# Minibinder design against the PTS EIIB type-3 domain-containing protein from Bacillota

Target sequence: MNILLVCAAGMSTSILVSKMKKSLEPDQQDWVIEAHPIGELSDYINNFDVVLLGPQVSHKLKGVEKEYGSYGKPIAVINSLHYGMGNGKKVVEFAIELVHKNNL

Starting binder sequence: NEIEALFDALKSILKTLDAYMEVANEGDDDELYDQFADVLEDVFVLIRELQENGEDERVRRKIRRKIRKYRRYLRRGRRTVRRLKRRVRRARRR

Predicted complex (target, then binder):
């Protein structure tokens, strides 16, 4: 599974990416987790299975859904508590749930 | 303990900010949204400082001052947010 995090300007996001990678199970070690600025989404979105927005750009959700919804990738905002505390496991679980729901 | 209490206070401020930002977004108040988002980012920085350096009394003192500042800020903004929330609710019932 390839997980894309979208940030405005994200030193906070790179720490969360590291925590998410550390939380991966042994059979998930080939998963790709990357953070990219919202303005670069068109360059990257096709390489990923799920798009997670940082809470700082949560107001951009509807615009991103409108522009990129046809790509068929689930798009959602990360819970601010999980983001702020660096709970990488909870964020990975959220991504899995989103992809699972999207495939139903 | 004191470090845990500081985390709990920061988490509570986060939850209030989330609620306020949701209302500001729904009400199309970009200036209010941006003010809350700036505080949100500072709270993320404070949580990180507490995780990494919470054993340092100077760090804890700084964080206590910021918590008091942001609690006052959010209390003063409460009426504005509640009025905006009522306006958004009325618009949705139409």
């Amino acid at each position: 599974m390839n997980i894309l995090l979208v940030c405005a300007a994200g030193m906070s996001t790179s720490i969360l990416v590291s925590k998410m990678k550390k939380s991966l199970e042994p059979d998930q070690q080939d998963w790709v987790i990357e953070a990219h600025p919202i303005g670069e989404l068109s360059d990257y979105i096709n390489n990923f299975d799920v798009v997670l927005l940082g809470p700082q750009v949560s107001h951009k959700l509807k615009g991103v859904e409108k522009e990129y919804g046809s790509y068929g990738k689930p798009i959602a905002v990360i819970n601010s508590l999980h983001y702020g505390m660096g709970n990488g496991k909870k964020v990975v679980e959220f991504a899995i749930e989103l992809v699972h729901k999207n495939n139903l | 303990n004191e470090i845990e209490a500081l985390f709990d206070a920061l988490k509570s401020i986060l939850k209030t900010l989330d609620a306020y930002m949701e209302v500001a977004n729904e009400g199309d108040d970009d200036e209010l949204y941006d003010q809350f988002a700036d505080v949100l980012e500072d709270v993320f920085v404070l949580i990180r400082e507490l995780q990494e350096n919470g054993e340092d009394e100077r760090v804890r003192r700084k964080i206590r001052r910021k918590i008091r500042k942001y609690r006052r800020y959010l209390r003063r903004g409460r009426r504005t947010v509640r009025r905006l929330k009522r306006r958004v609710r009325r618009a949705r019932r139409r």

The structures and binding outcomes described here are all predictions, with no experimental measurements behind them.

## Helix 2 against target I15, P55 and G84

The first candidate changed I to F at position 47 of the binder, and predicted affinity stayed about the same. On helix 2, I47 had rested against target G84 and M85. The larger ring kept those contacts and reached target L81, while binder L14 picked up target S80. The added contact brought no clear benefit, so I47 stayed.

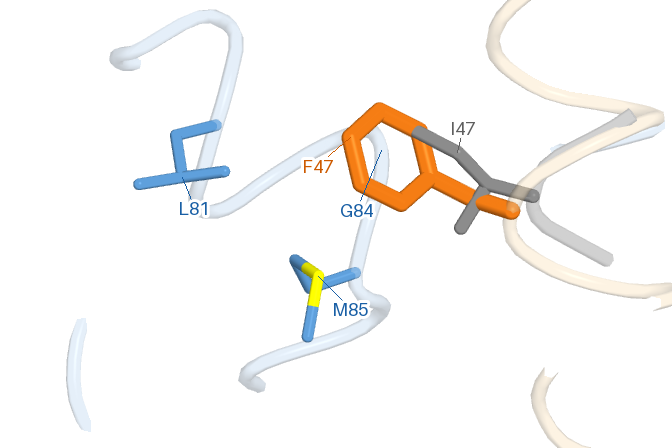
I to F at position 47, with the old side chain in gray, the new one in orange, and target L81, G84 and M85 in blue. In every panel, a dashed line is a polar contact in that particular model; the discussion ignores those that don't recur across predictions.

Mutating F to D at position 44 decreased predicted affinity sharply. F44, also on helix 2, had lain across target P55, Q56, Y83 and G84, and with aspartate the binder could not be placed reliably. A small, charged side chain probably made a poor cover for this largely nonpolar patch.

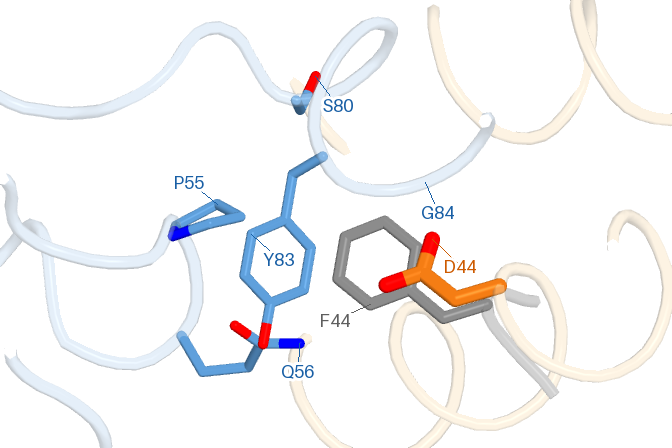
F to D at position 44, near target P55, Q56, Y83 and G84.

With R to I at position 48, predicted affinity was essentially unchanged. R48 had leaned on target I15. Isoleucine touched both I15 and target S12, and binder F44 also reached S12. Arginine's charge seemed dispensable here, but the mutation offered no advantage and was not kept.

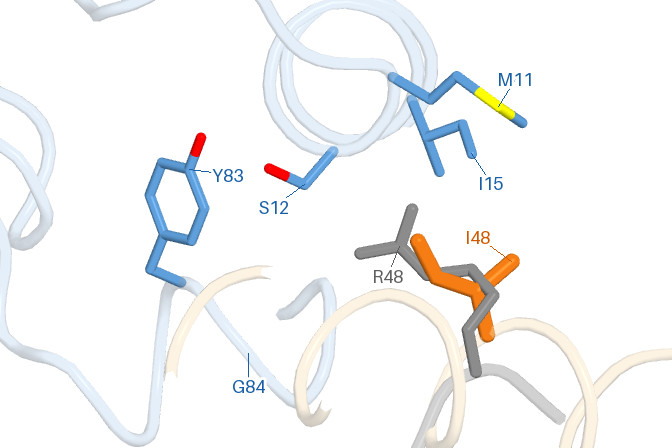
R to I at position 48, near target S12 and I15.

The next candidate, F to W at position 44, produced a large decrease in predicted affinity. No dependable model of the complex emerged to show what replaced phenylalanine's contacts with target P55, Q56, Y83 and G84. Tryptophan is aromatic too, so the patch apparently required a particular size and shape as well as nonpolar character. F44 was retained.

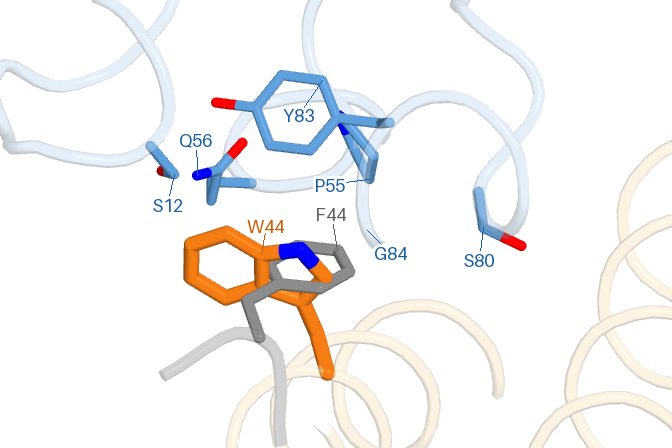
F to W at position 44, beside target S12, P55, Q56, Y83 and G84.

## The contacts at target L81 and H59

Predicted affinity increased with L to V at position 14. On helix 1, leucine had touched target L81, whereas valine met both S80 and L81. Binder L40 meanwhile lost its contacts with target P55 and Q56. The shorter side chain may have let helix 1 settle more snugly, and this candidate became the best design so far.

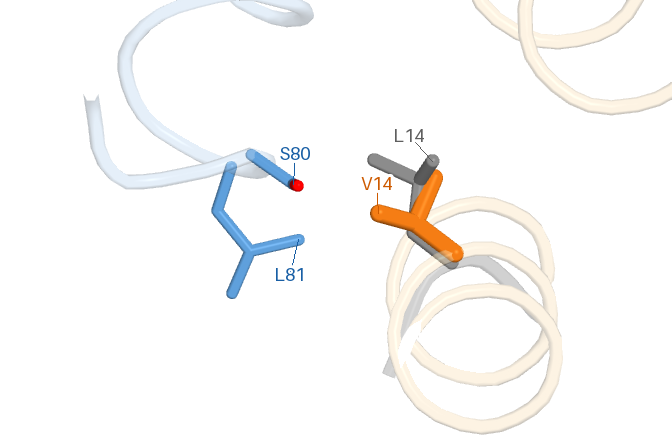
L to V at position 14, beside target S80 and L81.

Changing Y to F at position 33 of that design decreased predicted affinity greatly. Y33, on helix 2, had lain against target H59 and hydrogen-bonded to target S58 and H59, including the H59 backbone. Phenylalanine lacks the hydroxyl for such bonds, but the candidate gave no trustworthy bound structure, so their loss could not be established as the cause. The mutation was not adopted in this background.

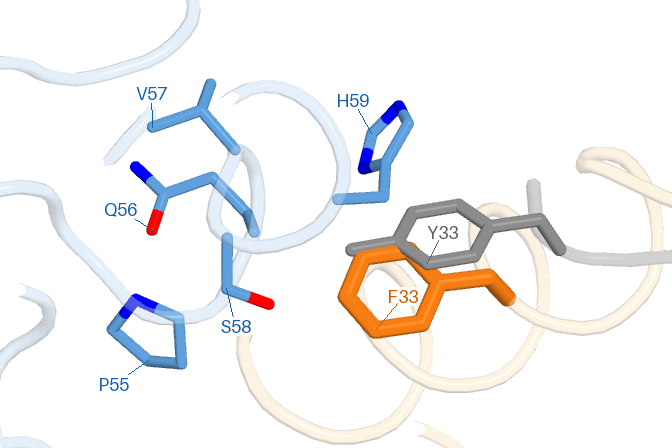
Y to F at position 33, with target P55 through H59.

One candidate combined V to L at position 14, N to E at position 25 and R to K at position 76, and its predicted affinity decreased. L14 kept target L81 but lost S80, and binder L40 regained target P55 and Q56. E25 touched target H59 as asparagine had, while position 76, on helix 3, made no lasting contact either way. Undoing the valine was a plausible cause, though the other mutations could have contributed. None was kept.

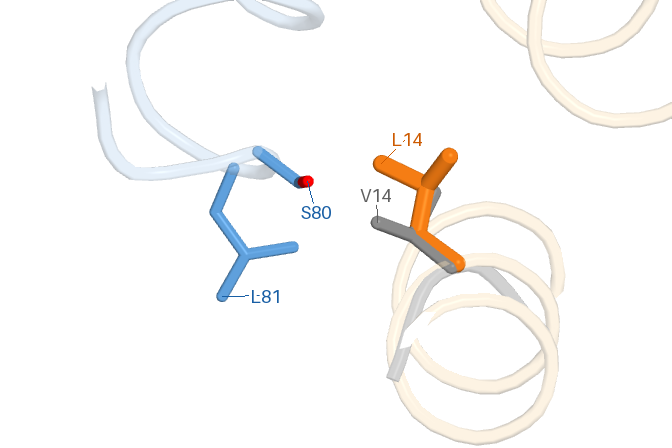
V to L at position 14, beside target S80 and L81.

## The contacts at target I15 and M85

R to H at position 48 brought a large increase in predicted affinity. Histidine lay against target I15, just as arginine had. Farther along the helix, binder Y33 exchanged a hydrogen bond to the target H59 side chain for one to the P55 backbone, binder A37 met target Q56, and binder L40 met target P55. The compact ring may have seated helix 2 better than arginine or isoleucine did, although its own contact did not explain the size of the gain. The best design so far now carried V14 and H48.

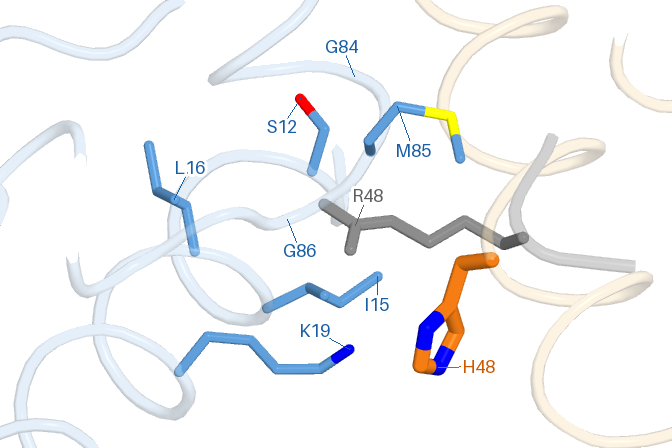
R to H at position 48, among target S12, I15, K19 and M85.

After F to I at position 7, predicted affinity held about level. Both side chains reached from helix 1 to target M85, suggesting that either a ring or a branched hydrocarbon could partner this flexible methionine. F7 remained in place.

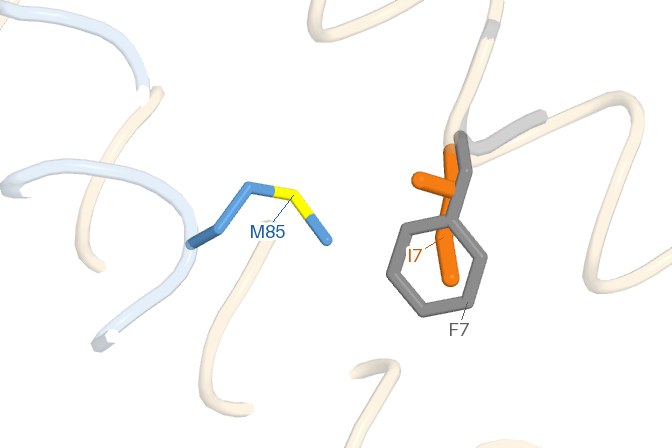
F to I at position 7, next to target M85.

## Helix 2 along target P55 to H59

Together, Y to A at position 33, A to Y at position 37 and L to M at position 40 decreased predicted affinity steeply. A33 still touched target H59 but lacked tyrosine's hydrogen bonds. Y37 added target A8 to its Q56 contact, and M40 added target Q56 to its P55 contact. Binder E41 also lost its hydrogen bonds to the backbone of target M11 and S12. The bulk at position 37 might have displaced that glutamate, but no single mutation could be blamed, and the set was dropped.

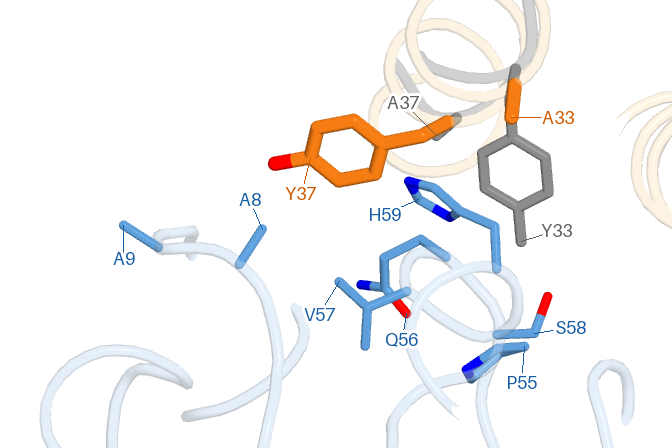
Y to A at position 33 and A to Y at position 37, near target A8, Q56, S58 and H59.

On its own, Y to I at position 33 made little difference to predicted affinity. Isoleucine stayed against target H59 while giving up the hydrogen bonds to the target S58 side chain and the P55, S58 and H59 backbone. In this background, nonpolar contact appeared able to stand in for those bonds. The best design so far kept Y33.

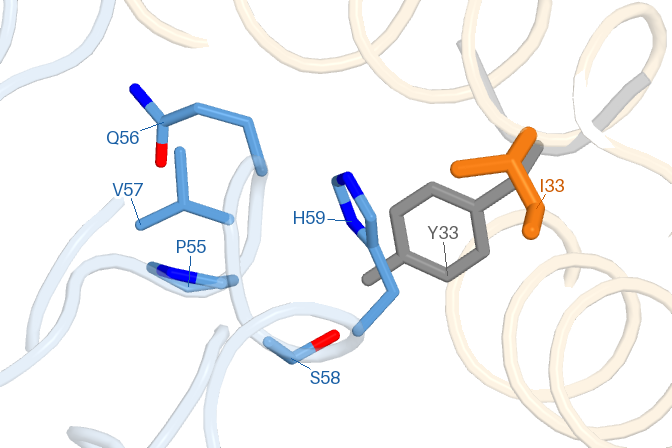
Y to I at position 33, with target P55 through H59.

A candidate with E to D at position 41, I to F at position 47 and Q to L at position 51 showed a large decrease in predicted affinity. E41 had touched target G10 and hydrogen-bonded to the M11 and S12 backbone and the S12 and Q56 side chains. The shorter aspartate held only Q56. F47 kept target G84 and M85, but L51 lost glutamine's bond to the M85 backbone and only grazed that residue. Binder A37 also left target Q56. The lost polar contacts were a likely cause, though their effects were not separated, and the candidate was set aside.

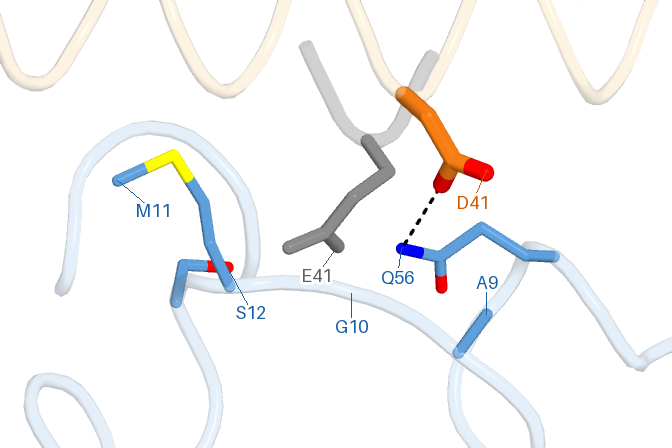
E to D at position 41, near target G10, M11, S12 and Q56.

Combining N to T at position 25, L to Q at position 40 and F to R at position 44 decreased predicted affinity substantially. T25 preserved the contact with target H59, but Q40 scarcely reached target P55. R44 retained target S12, Y83 and G84 while losing P55 and Q56, and binder Y33 lost its bond to the target S58 backbone. Polar side chains probably suited the area around the proline poorly, in keeping with the aspartate result at position 44. These mutations were not carried forward.

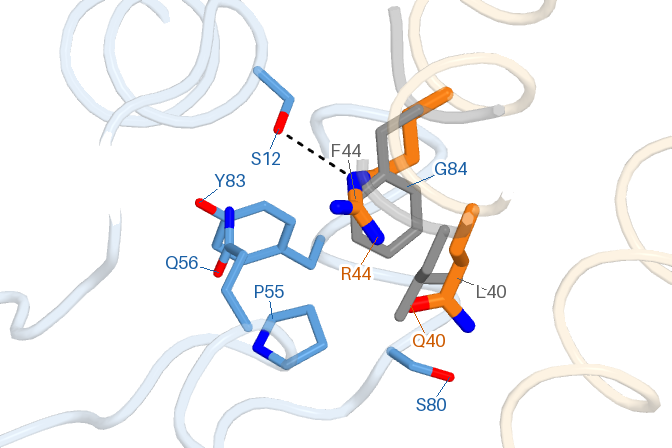
F to R at position 44 and L to Q at position 40, near target P55, Q56, Y83 and G84.

## The binder loop and the start of helix 2

D to G at position 28 left predicted affinity much as it was. Neither residue in this binder loop made a persistent contact with the target. Binder Y33 regained a hydrogen bond to the target H59 side chain without evident benefit, and the best design so far was unchanged.

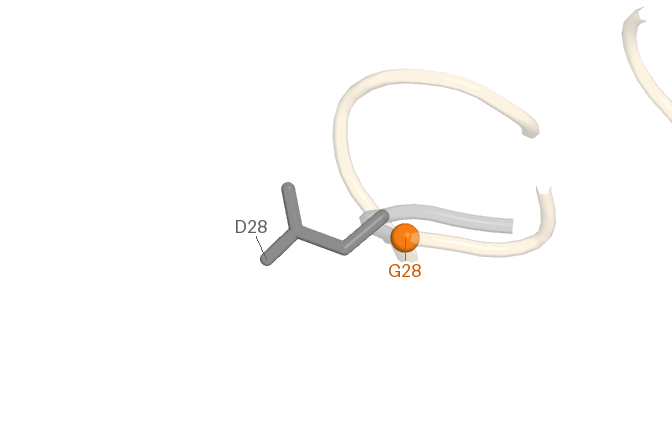
D to G at position 28, with no target residue near enough to be shown.

When D to G at position 28 came with Y to F at position 33 and R to Q at position 94, predicted affinity increased. F33 lay against target Q56, S58 and H59, replacing tyrosine's hydrogen bonds with broader packing. Positions 28 and 94 had no stable target contact before or after. Phenylalanine had fared badly before H48, G28 and Q94 were present, so its effect seemed to depend on the surrounding sequence. The contacts did not reveal why, and the mutations entered the best design so far as a group.

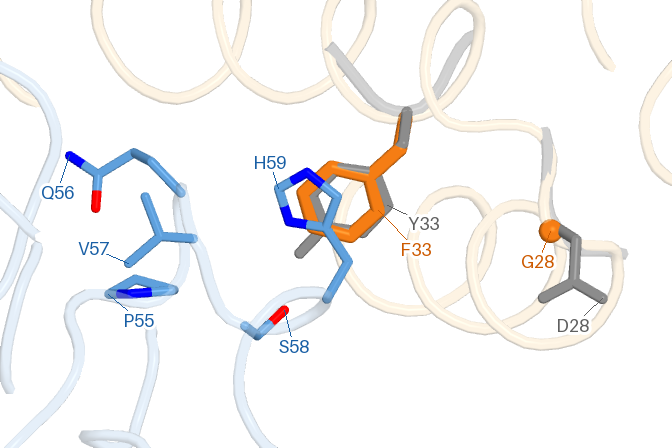
Y to F at position 33 and D to G at position 28, with target Q56, S58 and H59.

## Helix 2 against target G10 to S12

K to F at position 15, E to W at position 41 and V to F at position 45 together caused a large decrease in predicted affinity. F15 touched target L81 as lysine had, and F45 rested on target M11, which valine had only brushed. W41 lay against target G10, S12 and Q56 but made none of glutamate's hydrogen bonds. Elsewhere, binder F44 gained target S80, binder F33 lost target S58, and binder D34 lost its hydrogen bond to target H59. The extra aromatic contact apparently could not offset these losses, and the candidate was rejected.

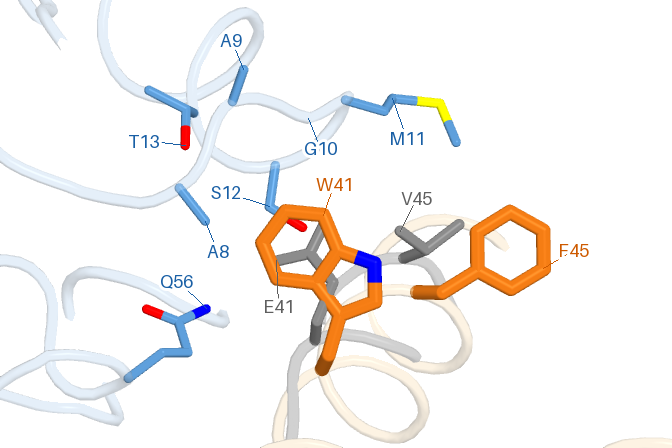
E to W at position 41 and V to F at position 45, near target G10, M11, S12 and Q56.

The single mutation E to Y at position 41 decreased predicted affinity. Glutamate's hydrogen bonds to target M11, S12 and Q56 gave way to simple contact with Q56. Binder F33, D34 and F44 also lost their respective interactions with target S58, H59 and S12. Backbone NH groups at the start of a helix, where target M11 and S12 sat, often favor a carboxylate, which may explain why tyrosine was a poor substitute. E41 was kept.

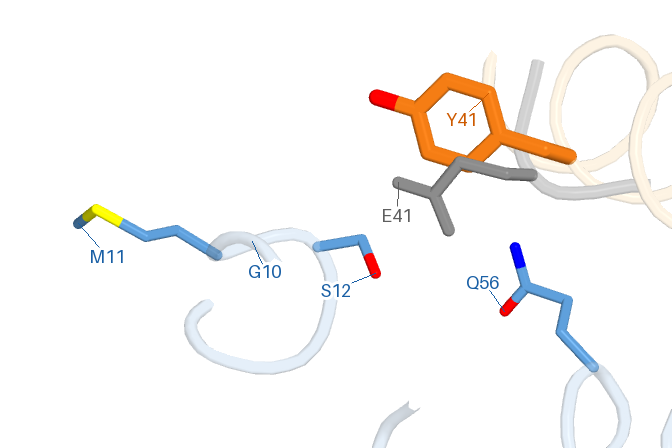
E to Y at position 41, near target G10, M11, S12 and Q56.

## The whole interface

The best design overall carried L to V at position 14, D to G at position 28, Y to F at position 33, R to H at position 48 and R to Q at position 94. Its predicted affinity was far higher than that of the starting binder, and its interface was modelled with confidence.

Final binder sequence: NEIEALFDALKSIVKTLDAYMEVANEGGDDELFDQFADVLEDVFVLIHELQENGEDERVRRKIRRKIRKYRRYLRRGRRTVRRLKRRVRRARRQ

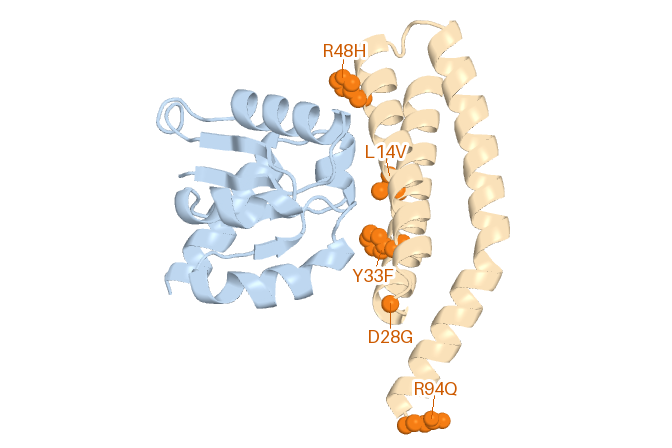
The final complex, with the target in pale blue, the binder in pale orange, and side chains that differ from the start as orange spheres.

The predictions favored an interface centered on binder helix 2. Position 44 called for phenylalanine over target P55, Q56, Y83 and G84. Position 41 called for glutamate, whose carboxylate reached both the target M11 and S12 backbone and Q56. Histidine was the best residue tried at position 48, beside target I15, and on helix 1 valine outperformed leucine at position 14, against target S80 and L81.

Binder positions 7 and 47 accepted either isoleucine or phenylalanine near target M85. Position 33 accommodated a sizeable side chain against target H59 and did not always need hydrogen bonds, though phenylalanine's success depended on the rest of the sequence. The predictions argued against charged or larger residues at position 44 and against aromatic residues at position 41. They also disfavored combinations that shortened E41, added bulk beside it or placed polar side chains over target P55.